Target, a DUF6894 domain-containing protein from Lichenibacterium: MPRYFFHRTDGDFDPDREGTELPNLNAARLEAIRYAAETVKDSPDQIWSSTPFRIEVSDDTGMLLSTVIILEIEAPAARGLRGSQVPDFAGR

Starting antibody Fv: VH: QVQLRESGPGLVKPSQTLSLTCTVSGDSVTSSGYFWNWIRQRPGRGLEWIGYIHSSGGTKYNPSLRSRIAISLETAKNQLSLRLSSVSAADTAIYYCARAGVAGVDDEYHIYLDFWGQGTLVTVSS VL: DIQMTQSPSSLSASVGDRVTITCRASHNISNFLNWYQQKPGKAPKLLIYAASNLHSGVPSRFSGSGSRTDFTLTISSLQPEDFAAYYCQQDKSSSWTFGQGTRLEIK

Here is the predicted structure of the unmutated complex.
Amino acid sequence: MPRYFFHRTDGDFDPDREGTELPNLNAARLEAIRYAAETVKDSPDQIWSSTPFRIEVSDDTGMLLSTVIILEIEAPAARGLRGSQVPDFAGR
Amino acid sequence: QVQLRESGPGLVKPSQTLSLTCTVSGDSVTSSGYFWNWIRQRPGRGLEWIGYIHSSGGTKYNPSLRSRIAISLETAKNQLSLRLSSVSAADTAIYYCARAGVAGVDDEYHIYLDFWGQGTLVTVSS
Amino acid sequence: DIQMTQSPSSLSASVGDRVTITCRASHNISNFLNWYQQKPGKAPKLLIYAASNLHSGVPSRFSGSGSRTDFTLTISSLQPEDFAAYYCQQDKSSSWTFGQGTRLEIK
């Protein structure tokens, strides 16, 4: 079975060193979606980091095969409704 | 053929911020799977890894320097940058940018610095 | 941090000699070990990745071996262009570290 690598970006970069054997790319795409969902479920505020949350699927040569991105986009009209103690995230 | 070239001021005063850029040609800084690194070599010393930025925008920094480092990509110019704040004479070094490539070996994801810039000397002196 | 210690710090050798340089990691790094060559005034060049894999274009007289904590770079028959500094580097942890270097000089 092919081996796929599931790299996580959440401000920091966390490479998958071991990878996972899966039958095909569609299985890897579903696994990436599951991984992204489970990770964000445990810490949803991490999608507010300085870079978009993403899981990137690659082969053993580093070739990108699929990307899962989770974004929350605040409407411009809502910006004055956040309260006074948390303006923009740091580094912006 | 990928090429990297560092640029920036050769002299920086103590307590200021050191700012360097690395211009990449022959490939894109957003090409997937690459790590864009800064490494330095202080006089009479070996190599010290400063940190990287991955093509995704995620970073990792040397813990001993972490509070003073910012590495970023300038994708429109195909560049990466280093900012090192509050410099002292201990920060005098040759600064290199380098690409890290990847390979699967024994079913594990290996990372290695396969292309290096020529280096630029930065001196911190009043 | 994973500390990388090279031995010897320097050595003198003659053209044609077999040279061995060692690198010891403070923690098990499996085969996550790379070797670099640096000539005076030049940037480092990758020689070996994953402990034993020759990078493209590196002469076959270079070889790497070892795993876990103990690694060896060997030059089977030293050539004039091999007089340089050599560095090991681990990519196992999230903070990459280099050995202190080994300077190989002509005898």

The site combines target strand residues, including Phe5, His7, Arg54 and Glu56, with loops carrying Asp12 to Glu18 and Asp59 to Leu64. At the start, heavy Phe35, Tyr52 and His54 pack around target Phe13, while heavy Tyr109 and light Phe32, Asp91 and Lys92 engage target Arg17. Numbering runs sequentially along each chain.

All structures and binding outcomes described here come from computation, not from experiment. Each design adds one mutation to the template, the best sequence so far.

## Design 1: heavy Gly57Ala

For heavy Gly57Ala, predicted affinity is far lower than for the template. This CDR-H2 glycine only grazes target Gly11 and Thr51, and the alanine variant cannot be placed reliably on the target. The loop may need a backbone shape that glycine adopts easily. Glycine stays.

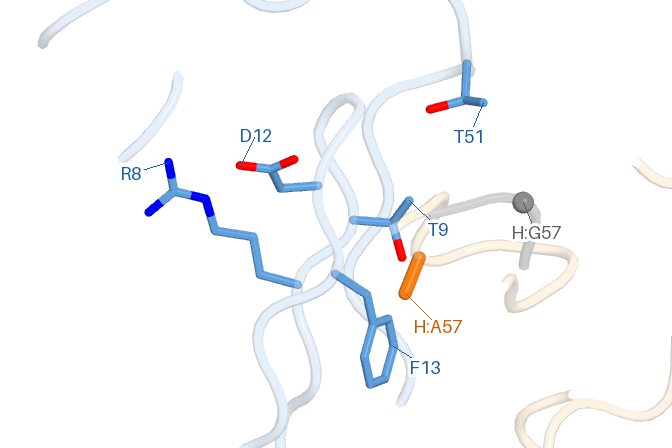
Heavy Gly57Ala is overlaid on the template pose, with the old side chain gray, the new one orange and target residues, including Thr9, Phe13 and Thr51, blue. These views use one predicted model apiece and draw its polar contacts as dashes; the discussion ignores those that don't recur across predictions.

## Design 2: heavy Gly58Asn

Under heavy Gly58Asn, computed affinity drops sharply. The glycine lies lightly against target Thr9, Gly11, Asp12 and Phe13, whereas asparagine yields no dependable complex. A side chain here may crowd the target or distort CDR-H2. The template is unchanged.

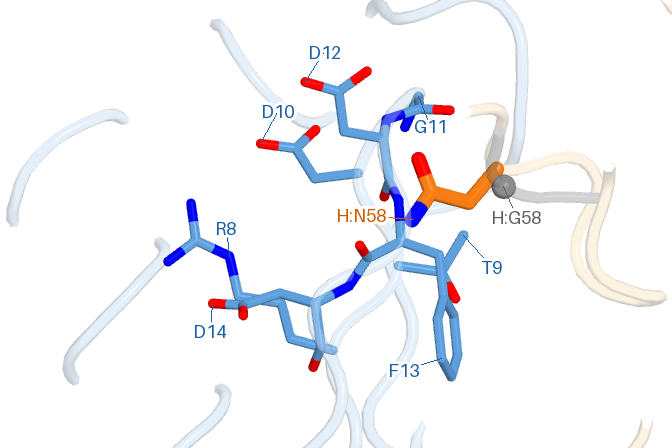
Heavy Gly58Asn is overlaid on the template pose beside target Arg8 to Asp14.

## Design 3: heavy Glu108Thr

If heavy Glu108Thr is made, binding is predicted to be better. The CDR-H3 glutamate sits near the similarly charged target Glu18, while neutral threonine just brushes target Phe5, Arg17 and Glu18. With so little new contact, relief of repulsion is the likely benefit. This design becomes the template.

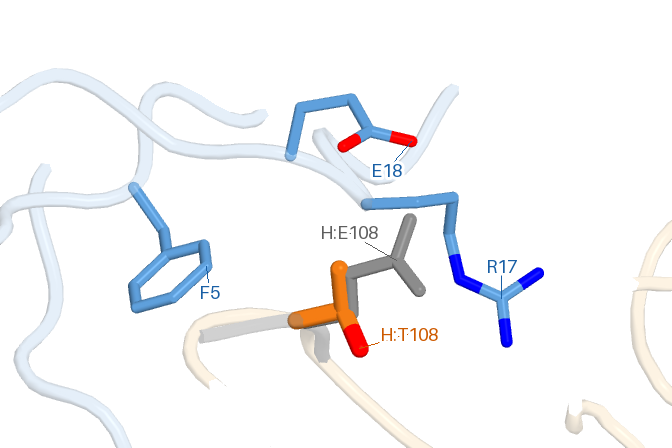
Heavy Glu108Thr is shown with target Phe5, Arg17 and Glu18.

## Design 4: heavy Gly58Thr

The heavy Gly58Thr variant is expected to lose much of its affinity. Glycine's light contacts around target Asp12 give way to an uncertain binding mode. Asparagine and threonine differ in shape yet fare alike, which suggests a need for glycine's small size or backbone freedom. The mutation is dropped.

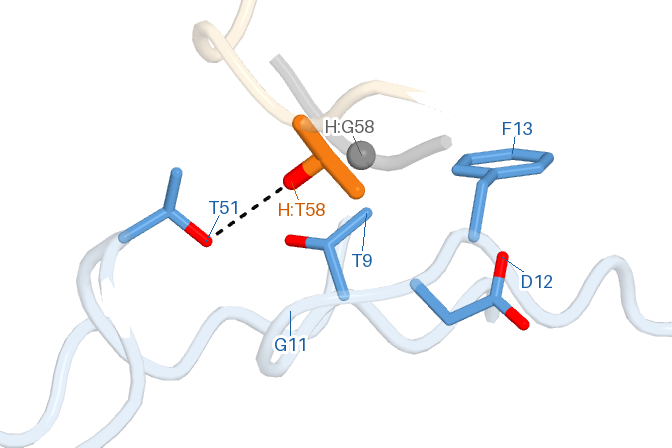
Heavy Gly58Thr is shown with target Thr9, Gly11, Asp12, Phe13 and Thr51.

## Design 5: heavy Tyr109Asp

The heavy Tyr109Asp variant is predicted to bind far less tightly than the template. This CDR-H3 tyrosine rests against target Phe5, His7 and Arg17, and its backbone hydrogen-bonds to that arginine. No credible complex emerges with aspartate, which probably leaves the ring's space unfilled and adds charge to an acidic neighbourhood. Tyrosine is retained.

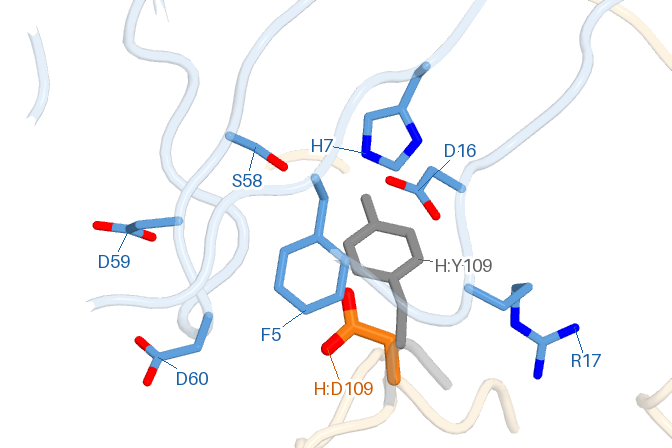
Heavy Tyr109Asp is shown with target residues including Phe5, His7, Arg17 and Asp60.

## Design 6: heavy Tyr52Leu

After heavy Tyr52Leu, modelled affinity is much lower. The CDR-H2 tyrosine packs against target Phe13, and the leucine variant has no well-defined placement. Leucine is hydrophobic but lacks a flat ring, so aromatic shape may matter here. The template stands.

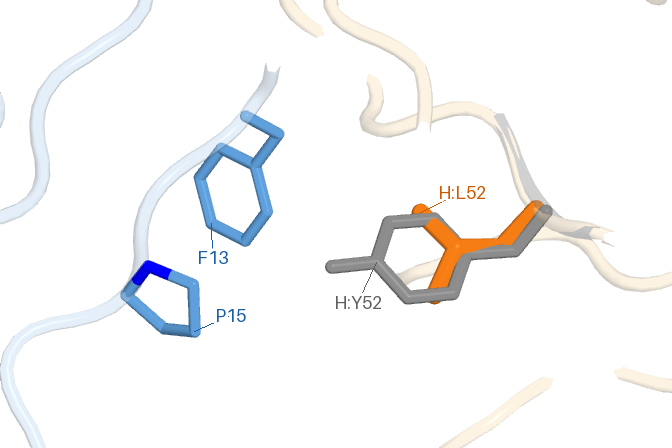
Heavy Tyr52Leu is shown with target Phe13 and Pro15.

## Design 7: heavy Ser32Asp

For heavy Ser32Asp, predicted affinity is higher than for the template. Both residues at this CDR-H1 position lie against target Leu64, so the local contact does not explain the gain. Elsewhere, heavy Phe35 now meets target Pro15, heavy Tyr52 hydrogen-bonds to the target Phe13 backbone, and heavy Lys60 packs against target Asp12. The binder may therefore settle more snugly as a whole. The mutation is carried forward with heavy Glu108Thr.

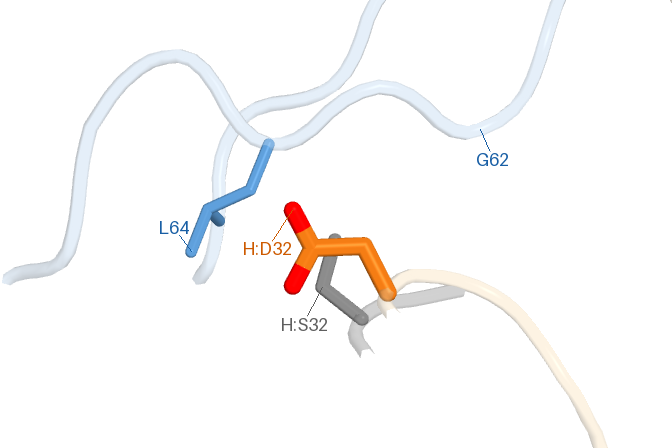
Heavy Ser32Asp is shown with target Gly62 and Leu64.

## Design 8: heavy Thr59Asp

Under heavy Thr59Asp, computed affinity moves downward. This CDR-H2 position keeps its backbone hydrogen bond to target Phe13 and adds one to Gly11, but now places a negative charge near target Asp12. Heavy Ser56 exchanges a bond to target Arg54 for one to Thr9, and the heavy Phe35 and Tyr52 contacts gained in design 7 disappear. Repulsion plausibly outweighs the added bonds. Threonine stays.

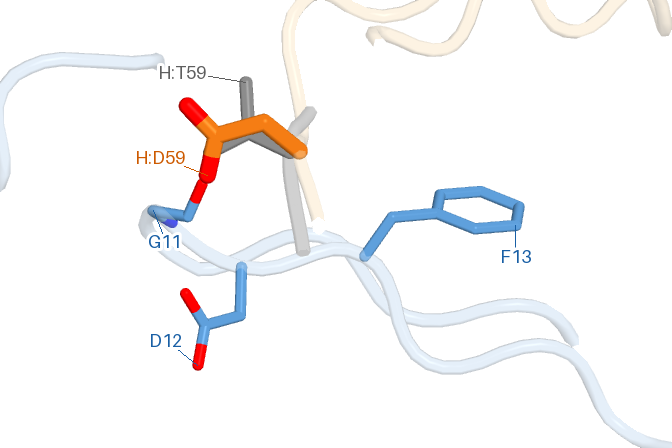
Heavy Thr59Asp is shown with target Gly11, Asp12 and Phe13.

## Design 9: light Lys92Asp

If light Lys92Asp is made, binding is expected to be poorer. The backbone of this CDR-L3 lysine hydrogen-bonds to target Arg17. Despite its complementary charge, aspartate hardly reaches the arginine and forms no salt bridge. Heavy Lys60 gains a bond to the target Phe13 backbone, but heavy Tyr52 loses its own, and heavy Phe35 leaves target Pro15. These losses may explain the decline, and the mutation is not kept.

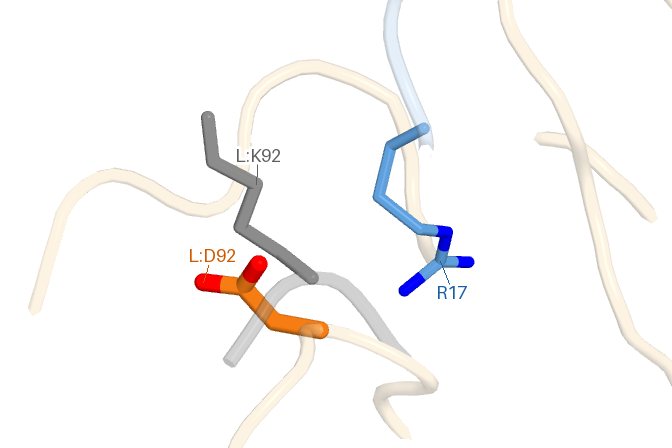
Light Lys92Asp is shown with target Arg17.

## Design 10: heavy Ser56Tyr

The heavy Ser56Tyr variant is predicted to lose a great deal of affinity. This CDR-H2 serine hydrogen-bonds to target Glu56 and, through its backbone, to target Arg54. Tyrosine gives no trustworthy pose, probably because its ring is too large for this polar spot. The template is unchanged.

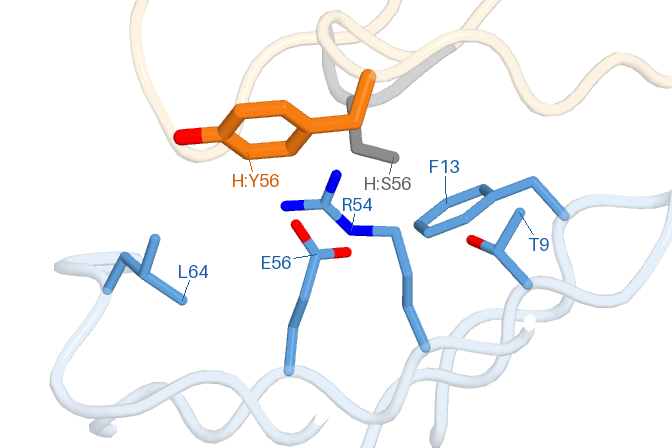
Heavy Ser56Tyr is shown with target Thr9, Phe13, Arg54, Glu56 and Leu64.

## Design 11: heavy Asp32Asn

The heavy Asp32Asn variant is expected to bind about as well as the template. Asparagine gives up the packing against target Leu64 and only skims Gly62 and Met63. Meanwhile, heavy Val102 gains contact with target Gly62, and heavy Tyr109 hydrogen-bonds to target Ser58. These gains may compensate, and the negative charge appears dispensable. With no clear improvement, aspartate remains.

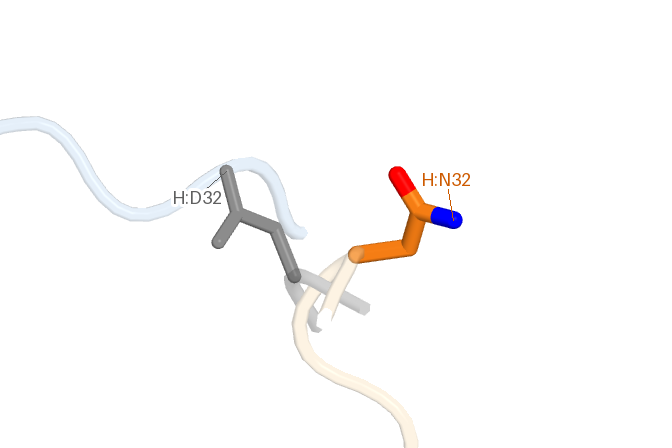
Heavy Asp32Asn is shown with the template overlaid on the new pose and no target residue near enough to draw.

## Design 12: heavy Thr59Pro

After heavy Thr59Pro, modelled affinity is far lower. Threonine pairs its backbone with that of target Phe13, whereas the proline variant cannot be positioned with confidence. Proline lacks an amide hydrogen and restricts the backbone, either of which could break this pairing. The mutation is discarded.

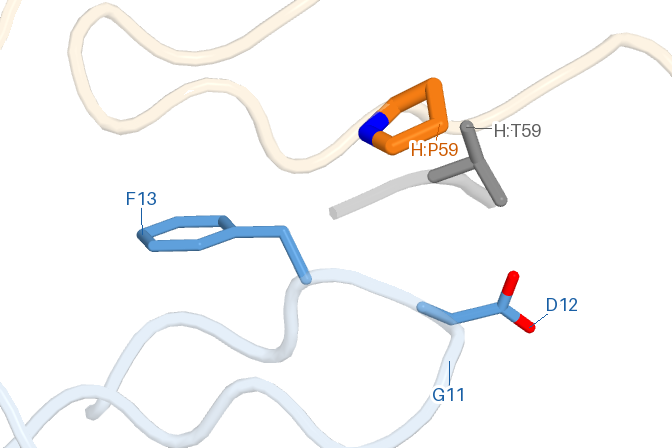
Heavy Thr59Pro is shown with target Gly11, Asp12 and Phe13.

## Design 13: heavy Gly104Ala

For heavy Gly104Ala, predicted affinity is far below that of the template. This CDR-H3 position keeps its backbone bond to target Asp60 and now also packs against it, while heavy Tyr109 reaches target Pro15. However, the contacts gained in design 7 by heavy Phe35, Tyr52 and Lys60 are lost. The methyl group may shift the binder, although the contacts do not fully explain so large a drop. Glycine is retained.

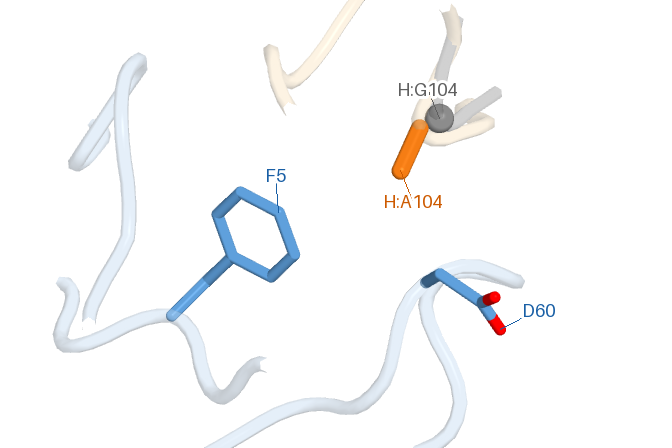
Heavy Gly104Ala is shown with target Phe5 and Asp60.

## Design 14: light Asp91Ser

Under light Asp91Ser, computed affinity falls steeply. Serine at this CDR-L3 position still hydrogen-bonds to target Arg17 but cannot reproduce aspartate's salt bridge. Heavy Ser56 also trades target Glu56 for Thr9, and the heavy Phe35 and Tyr52 contacts from design 7 are lost. A neutral hydrogen bond seems a poor substitute for the charge pair, and aspartate stays.

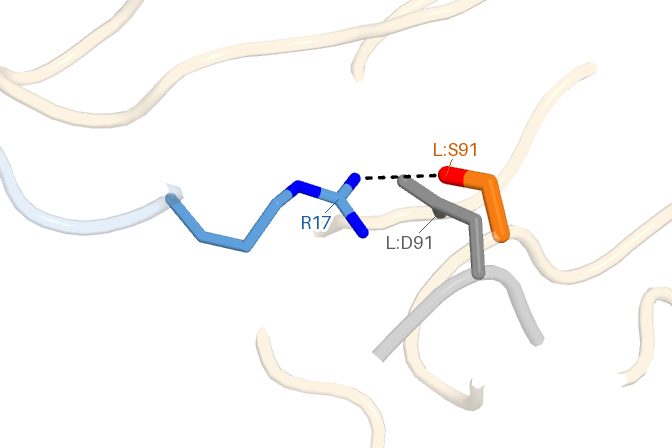
Light Asp91Ser is shown with target Arg17.

## Design 15: heavy Ser56Thr

If heavy Ser56Thr is made, binding is predicted to improve. Threonine preserves serine's hydrogen bonds to target Arg54 and Glu56 and adds packing against that glutamate. Its extra methyl group apparently fills a space too small for tyrosine. This design becomes the template.

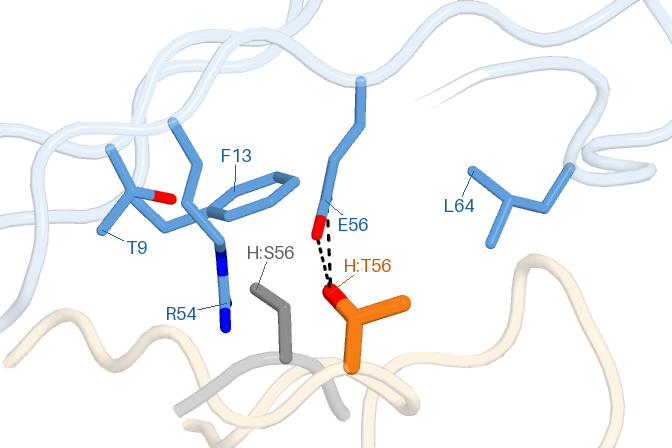
Heavy Ser56Thr is shown with target Thr9, Phe13, Arg54, Glu56 and Leu64.

## Final design and target preferences

The best sequence overall is design 15: VH: QVQLRESGPGLVKPSQTLSLTCTVSGDSVTSDGYFWNWIRQRPGRGLEWIGYIHSTGGTKYNPSLRSRIAISLETAKNQLSLRLSSVSAADTAIYYCARAGVAGVDDTYHIYLDFWGQGTLVTVSS VL: DIQMTQSPSSLSASVGDRVTITCRASHNISNFLNWYQQKPGKAPKLLIYAASNLHSGVPSRFSGSGSRTDFTLTISSLQPEDFAAYYCQQDKSSSWTFGQGTRLEIK

It carries heavy Ser32Asp, Ser56Thr and Glu108Thr. It is predicted to bind far better than the starting Fv, with moderate confidence in the modelled interface.

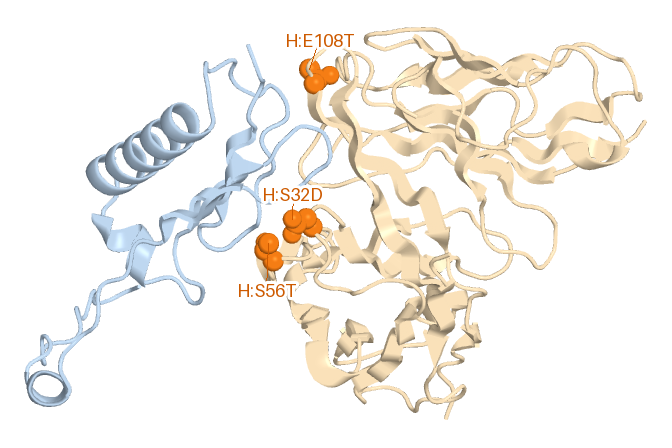
The final complex is shown with the target pale blue, the binder pale orange and the side chains of heavy Asp32, Thr56 and Thr108 as orange spheres.

The predictions favor a binder built around target Phe13 and Arg17. Target Phe13 is best served by an aromatic ring at heavy 52 and a backbone free to hydrogen-bond at heavy 59. Target Arg17 calls for a carboxylate at light 91, the backbone contact of light Lys92, and a tyrosine at heavy 109 that also covers target Phe5 and His7. Around these, the models prefer threonine at heavy 56, neutral threonine at heavy 108, and aspartate or asparagine at heavy 32.

They disfavor replacing the glycines at heavy 57, 58 and 104, a bulky ring at heavy 56, and proline at heavy 59. Acidic side chains are predicted to weaken binding beside target Asp12 or Glu18, and also at light 92, where being near an arginine is not enough to form a salt bridge.